User: The target is a DNA alkylation repair protein from an Acidobacteriota bacterium.

Target sequence: MCFNLFDRTPHAWAKVTQWSSSKDEFVKRTAFALLWSLSVHDKRAGNEPFVQGLVLVERADDDERNFVKKAVNMALRAIGKRNRALNTAAVSVARRLAGSRNATARWVGKDALRETVGRSEETIKRPLTLSAMCCPSQTAPPTP

Starting nanobody, numbered sequentially along the chain: EVQLVESGGGLVQAGGSLRLSCVASGITIDLDYMAWYRQPPGNERDWVATILYDVTLYADSVKGRFTVSRDNAKNTLYLQMNSLEPEDTATYYCWDLRNQIWGQGTLVTVSS

Expert: The structures and binding outcomes here are all predictions, with no measurements behind them.

User: Before I order Y33N+Y53K in the binder, does it hurt binding?

Expert: Yes, predicted binding suffers. Both binder tyrosines pack against and hydrogen-bond to target Glu58, and neither replacement does. Lys53 also puts a positive charge beside target Arg96, and binder Arg98 loses its salt bridge to Glu58.

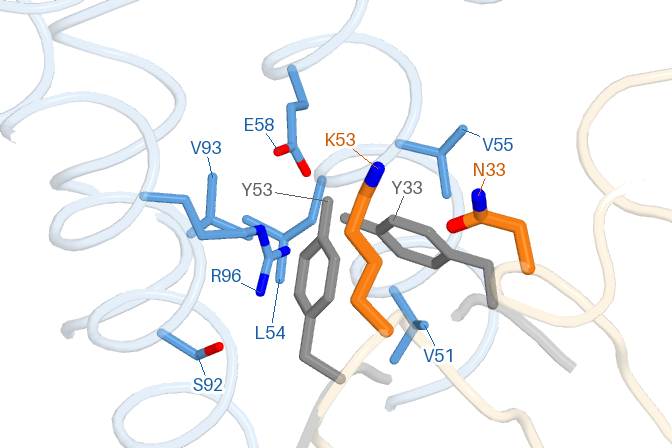
Y33N+Y53K, with old side chains gray, new ones orange, and target residues, including Glu58 and Arg96, blue. Here and below, any dashes link polar atoms that lie close in one sampled model; a bond that most other predictions lack is treated as absent in the text.

User: What would you expect from W95S+R98W?

Expert: Expect much weaker binding. Binder Trp98 trades the Glu58 salt bridge for packing against target Val55, Glu58 and Arg59. Binder Trp95 only grazes target Gln52, so serine might instead cost the loop internal support, but this step cannot separate the substitutions.

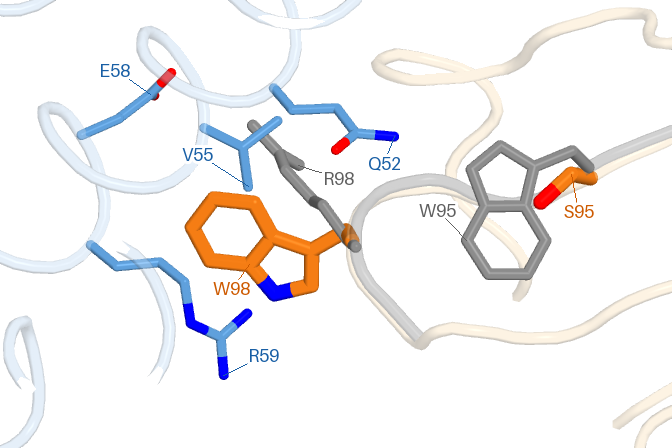
W95S+R98W beside target Gln52, Val55, Glu58 and Arg59.

User: Is L57Q+R98G harmful or helpful?

Expert: Very harmful, by prediction, with no reliable bound arrangement. The binder gives up Leu57, which rests on target Val51 and Ala85, and the Arg98 side chain. Polar glutamine probably suits that nonpolar patch poorly, and glycine may loosen CDR3.

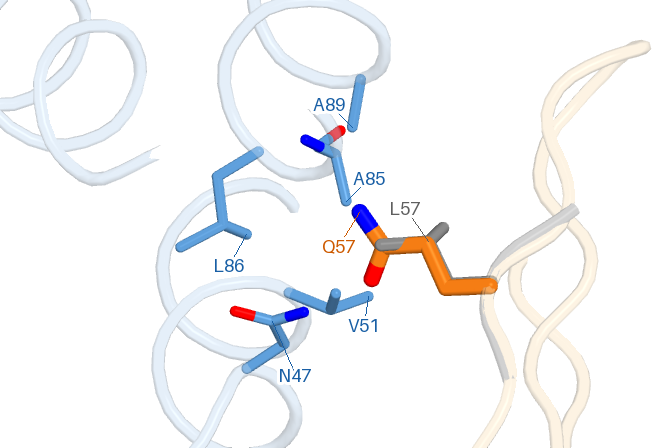
L57Q overlaid on the earlier pose, near target Val51 and Ala85.

User: Would Y33L+D54S hurt binding?

Expert: Yes, modelled binding weakens. Binder Leu33 only brushes target Glu58 and cannot hydrogen-bond as tyrosine does, while Arg98 loses its bonds to target Glu58 and Arg59. Binder position 54 hardly reaches target Ser92 either way.

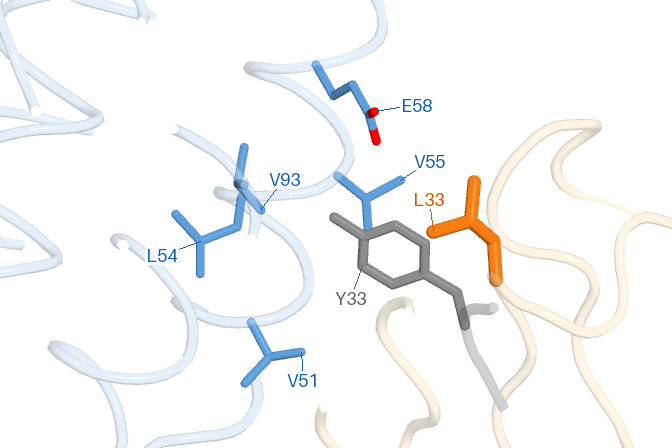
Y33L with target Val55 and Glu58.

User: What should I expect from L57F+L97F?

Expert: Expect weaker binding. Binder Phe57 extends leucine's contacts to target Asn47, Leu86 and Ala89, while Phe97 keeps target Val55 and adds Gln52 and Arg59. Binder Tyr37, Leu52 and Tyr53 each lose some packing, so the larger rings may unsettle the surrounding fit.

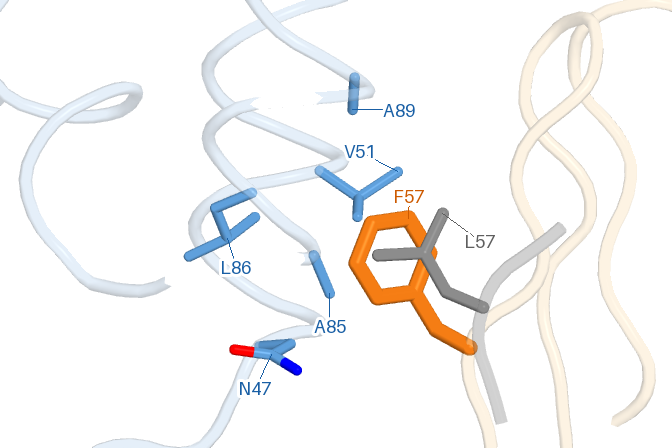
L57F among target Asn47, Val51, Ala85, Leu86 and Ala89.

User: Does L52E+Y53W help or harm?

Expert: It harms predicted binding badly, leaving no dependable complex to inspect. Binder Leu52 normally lies against target Leu54 and Val93, where burying a charge would plausibly be costly. Tryptophan also lacks the hydroxyl Tyr53 can offer target Glu58.

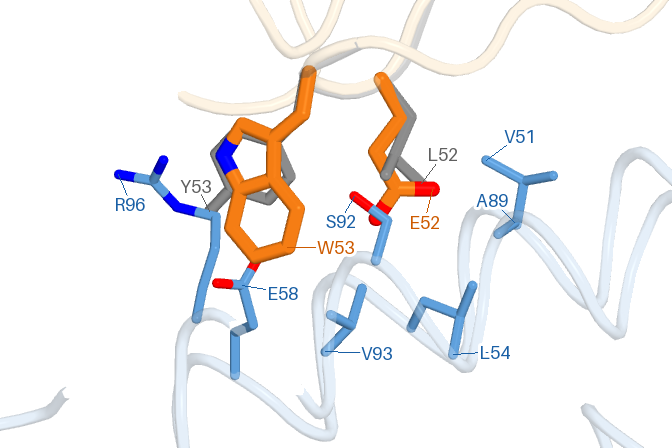
L52E+Y53W overlaid on the earlier pose, near target Leu54, Glu58, Val93 and Arg96.

User: Before Y53I+R98Q goes on the order sheet, does it hurt?

Expert: Yes, computed binding drops sharply. Binder Ile53 packs against target Val93 and Arg96, and Gln98 keeps a backbone hydrogen bond to target Arg59. Both positions lose their bonds to target Glu58, probably leaving that carboxylate short of partners.

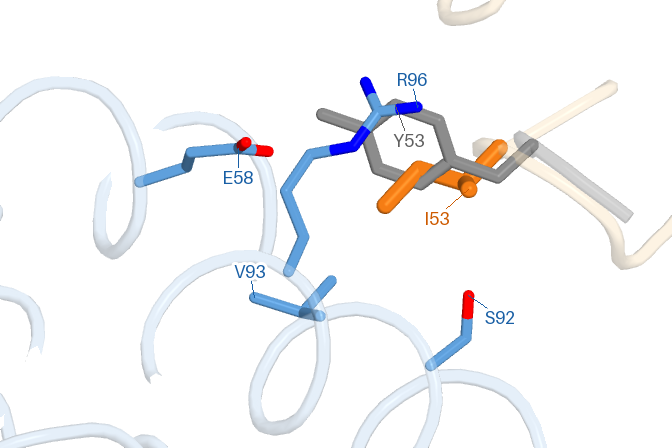
Y53I beside target Glu58, Val93 and Arg96.

User: What would Y33Q+Y53R do?

Expert: Expect weaker binding. Binder Gln33 only skims target Val55 and Glu58, which tyrosine packs against. Binder Arg53 gains a salt bridge to Glu58 as Arg98 loses its own, and it sits near target Arg96, which may repel it.

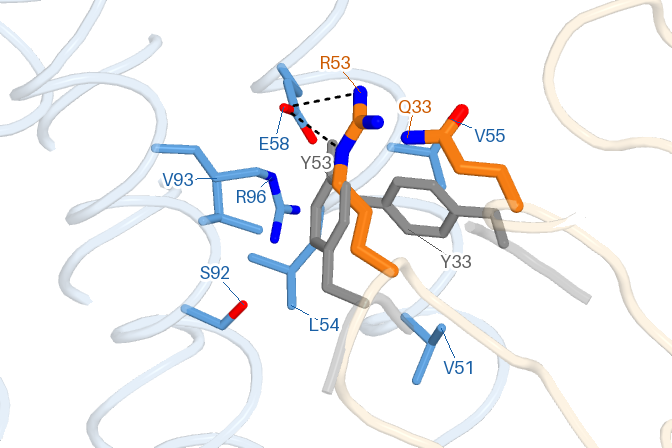
Y33Q+Y53R with target Val55, Glu58 and Arg96.

User: Is L57E+R98Q helpful or harmful?

Expert: Severely harmful, the prediction says, and the binder's placement is uncertain. Glutamate brings charge to leucine's nonpolar site on target Val51 and Ala85, while glutamine cannot form a salt bridge with target Glu58. Either could contribute.

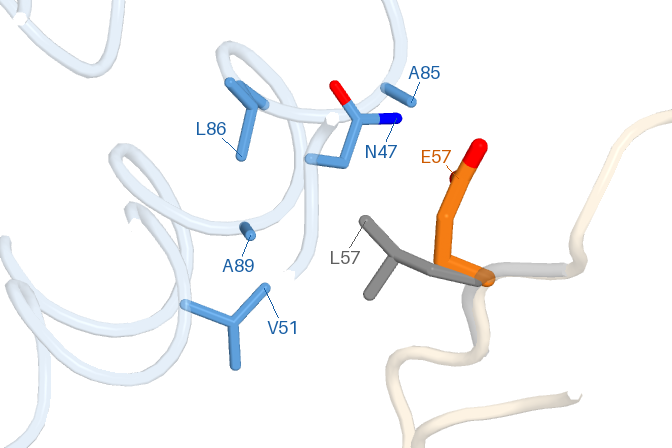
L57E overlaid on the earlier pose, near target Val51, Ala85 and Leu86.

User: Does L97A+R98F hurt binding?

Expert: Yes, predicted binding suffers greatly. The substitutions remove the leucine touching target Val55 and the arginine paired with target Glu58. No trustworthy pose emerges, so the new contacts cannot be judged.

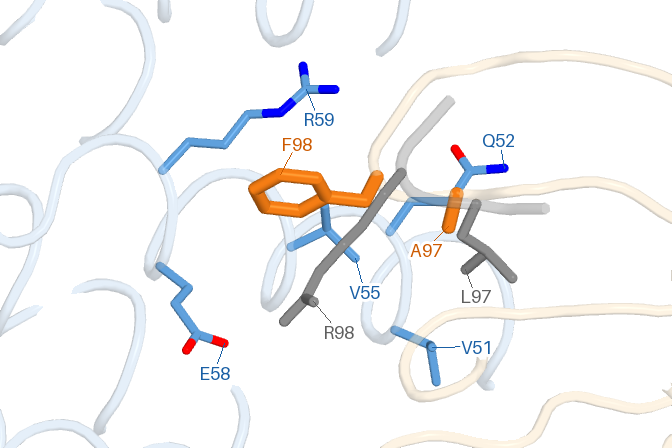
L97A+R98F near target Val55, Glu58 and Arg59.

User: What would you expect with Y53H+V55A?

Expert: Expect stronger binding, making this the best design so far. Binder His53 keeps tyrosine's hydrogen bond to target Glu58, adds one to Arg96, and gains packing against Ser92 and Val93. Binder Ala55 still touches target Thr88 and Ala89.

The smaller side chains may let CDR2 settle closer. Binder Asp32 also gains a salt bridge to target Arg96, although Arg98 loses its bridge and Leu97 leaves target Val55.

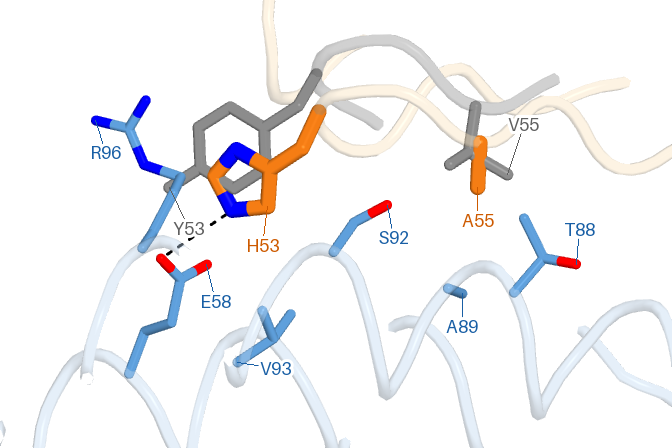
Y53H+V55A with target Glu58, Thr88, Ala89, Ser92, Val93 and Arg96.

User: On top of that pair, is D32L+Q100R harmful or helpful?

Expert: Harmful, in the model. Binder Leu32 merely packs against target Arg96, replacing the salt bridge, and His53 loses its hydrogen bond there too. Binder Arg100 gains only a faint touch on target Gln52, so the losses at Arg96 seem the likelier cause.

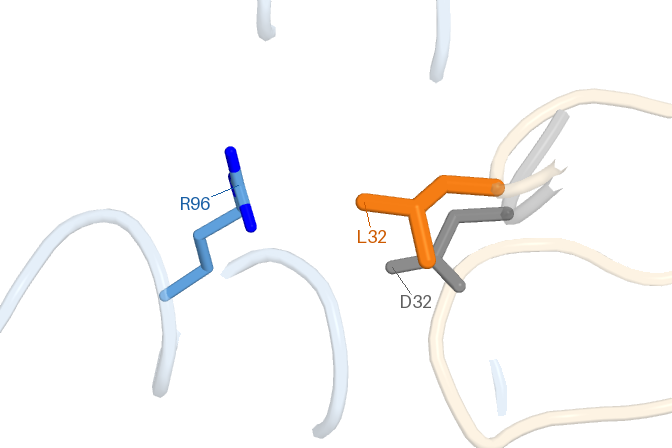
D32L next to target Arg96.

User: If I order D32L+R98W instead, does binding suffer?

Expert: No, it is predicted to be essentially neutral. The same bonds to target Arg96 disappear, but binder Trp98 adds packing against target Val55, Glu58 and Arg59 while keeping arginine's backbone hydrogen bond. Gain and loss may cancel, and the best design so far is unchanged.

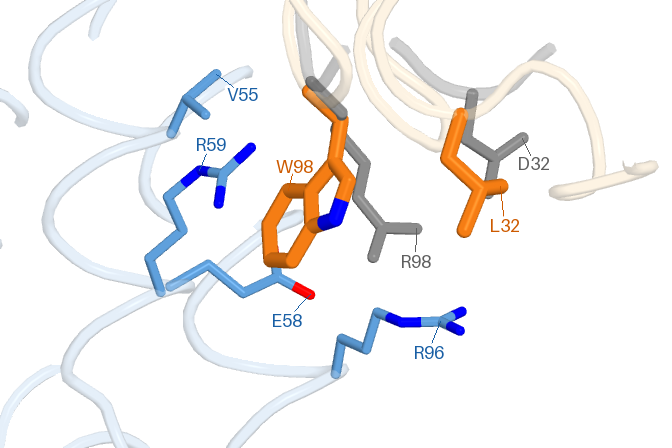
D32L+R98W with target Val55, Glu58, Arg59 and Arg96.

User: What do you expect from D30T+R98W?

Expert: Expect stronger binding, and both substitutions carry forward. Binder Trp98 again lies across target Val55, Glu58 and Arg59, now with binder Asp32 retained. Binder Leu52 gains a backbone hydrogen bond to target Ser92, and Leu97 returns to target Val55. Binder position 30 makes no lasting contact before or after, so the contacts point to tryptophan, although this step does not isolate it.

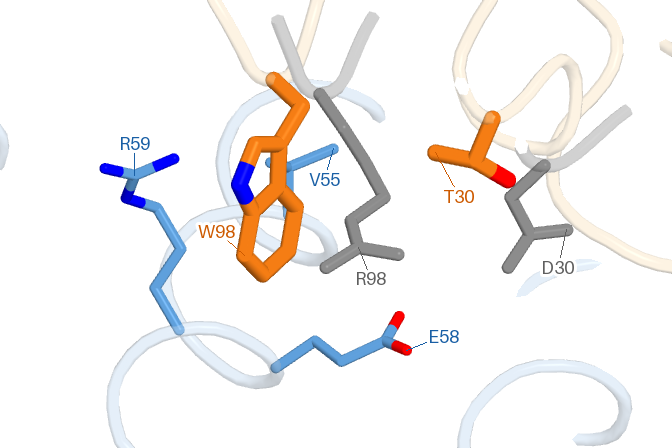
D30T+R98W with target Val55, Glu58 and Arg59.

User: Is L52Q+A55S harmful or helpful?

Expert: Very harmful to predicted binding. Binder Leu52 packs against target Leu54 and Val93, and Ala55 against target Thr88 and Ala89, whereas their polar replacements make only glancing contacts. Binder His53 also leaves target Glu58, and Asp32 loses its salt bridge, suggesting that nonpolar packing holds the polar contacts in place.

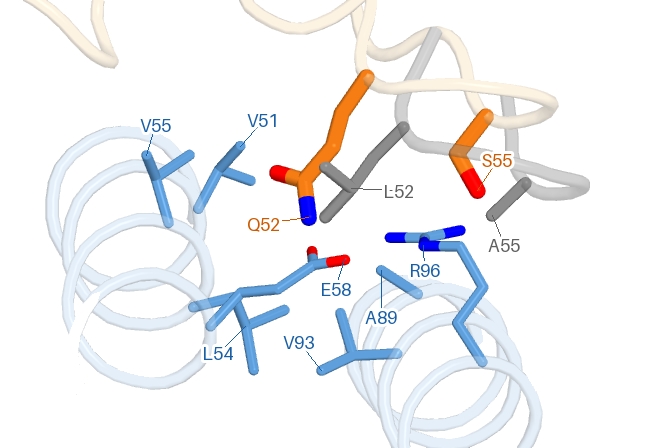
L52Q+A55S near target Leu54, Ala89 and Val93.

User: Before I order Y33R+Q100R, does it hurt binding?

Expert: No, it is predicted to help, and both substitutions stay. Binder Arg33 replaces tyrosine's hydrogen bond to target Glu58 with a salt bridge and packs against target Val55. That pairing may outweigh repulsion from nearby target Arg96. Binder position 100 goes from grazing target Gln52 to grazing Thr17, and its share is unclear.

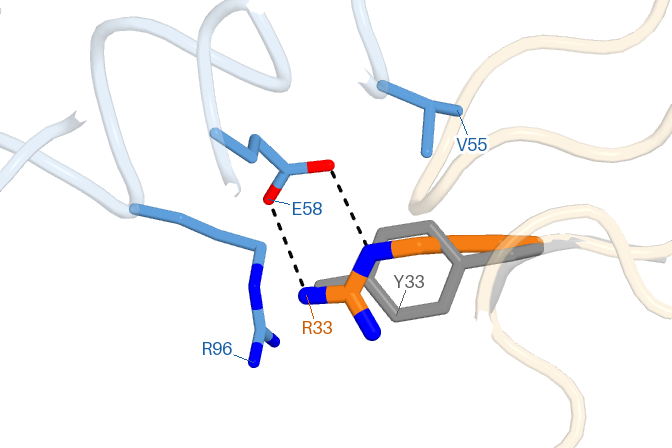
Y33R beside target Val55, Glu58 and Arg96.

User: Which design comes out best overall?

Expert: The one carrying D30T+Y33R+Y53H+V55A+R98W+Q100R, which is predicted to bind far better than the start.

Final sequence: EVQLVESGGGLVQAGGSLRLSCVASGITITLDRMAWYRQPPGNERDWVATILHDATLYADSVKGRFTVSRDNAKNTLYLQMNSLEPEDTATYYCWDLWNRIWGQGTLVTVSS

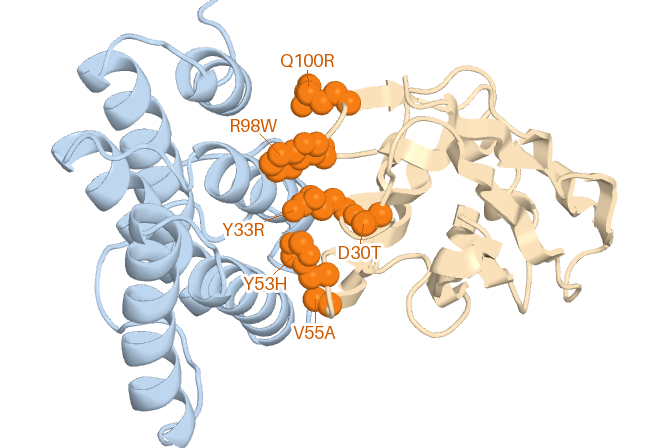
The final complex, with the target pale blue, the binder pale orange, and side chains that differ from the start as orange spheres.

User: What does this target want from a binder?

Expert: The predictions favor polar partners for target Glu58 and Arg96: binder Arg33 and a compact His53 for the glutamate, and Asp32 for the arginine. Around them, they favor modest nonpolar side chains, with binder Leu52 on target Leu54 and Val93, Ala55 on target Thr88 and Ala89, Leu57 on target Val51 and Ala85, and Leu97 on target Val55.

A broad tryptophan suits binder position 98, at least with Trp95, His53 and Ala55 present. The binder's framework residues Tyr37 and Trp47 contact target Glu48, though no step varies them.

The predictions disfavor polar or charged residues at binder positions 52 and 57, phenylalanines at 57 and 97 together, positive charge at 53, and giving up bonds to target Glu58 or Arg96 without compensation. Because every step pairs substitutions, these single-position preferences remain inferences.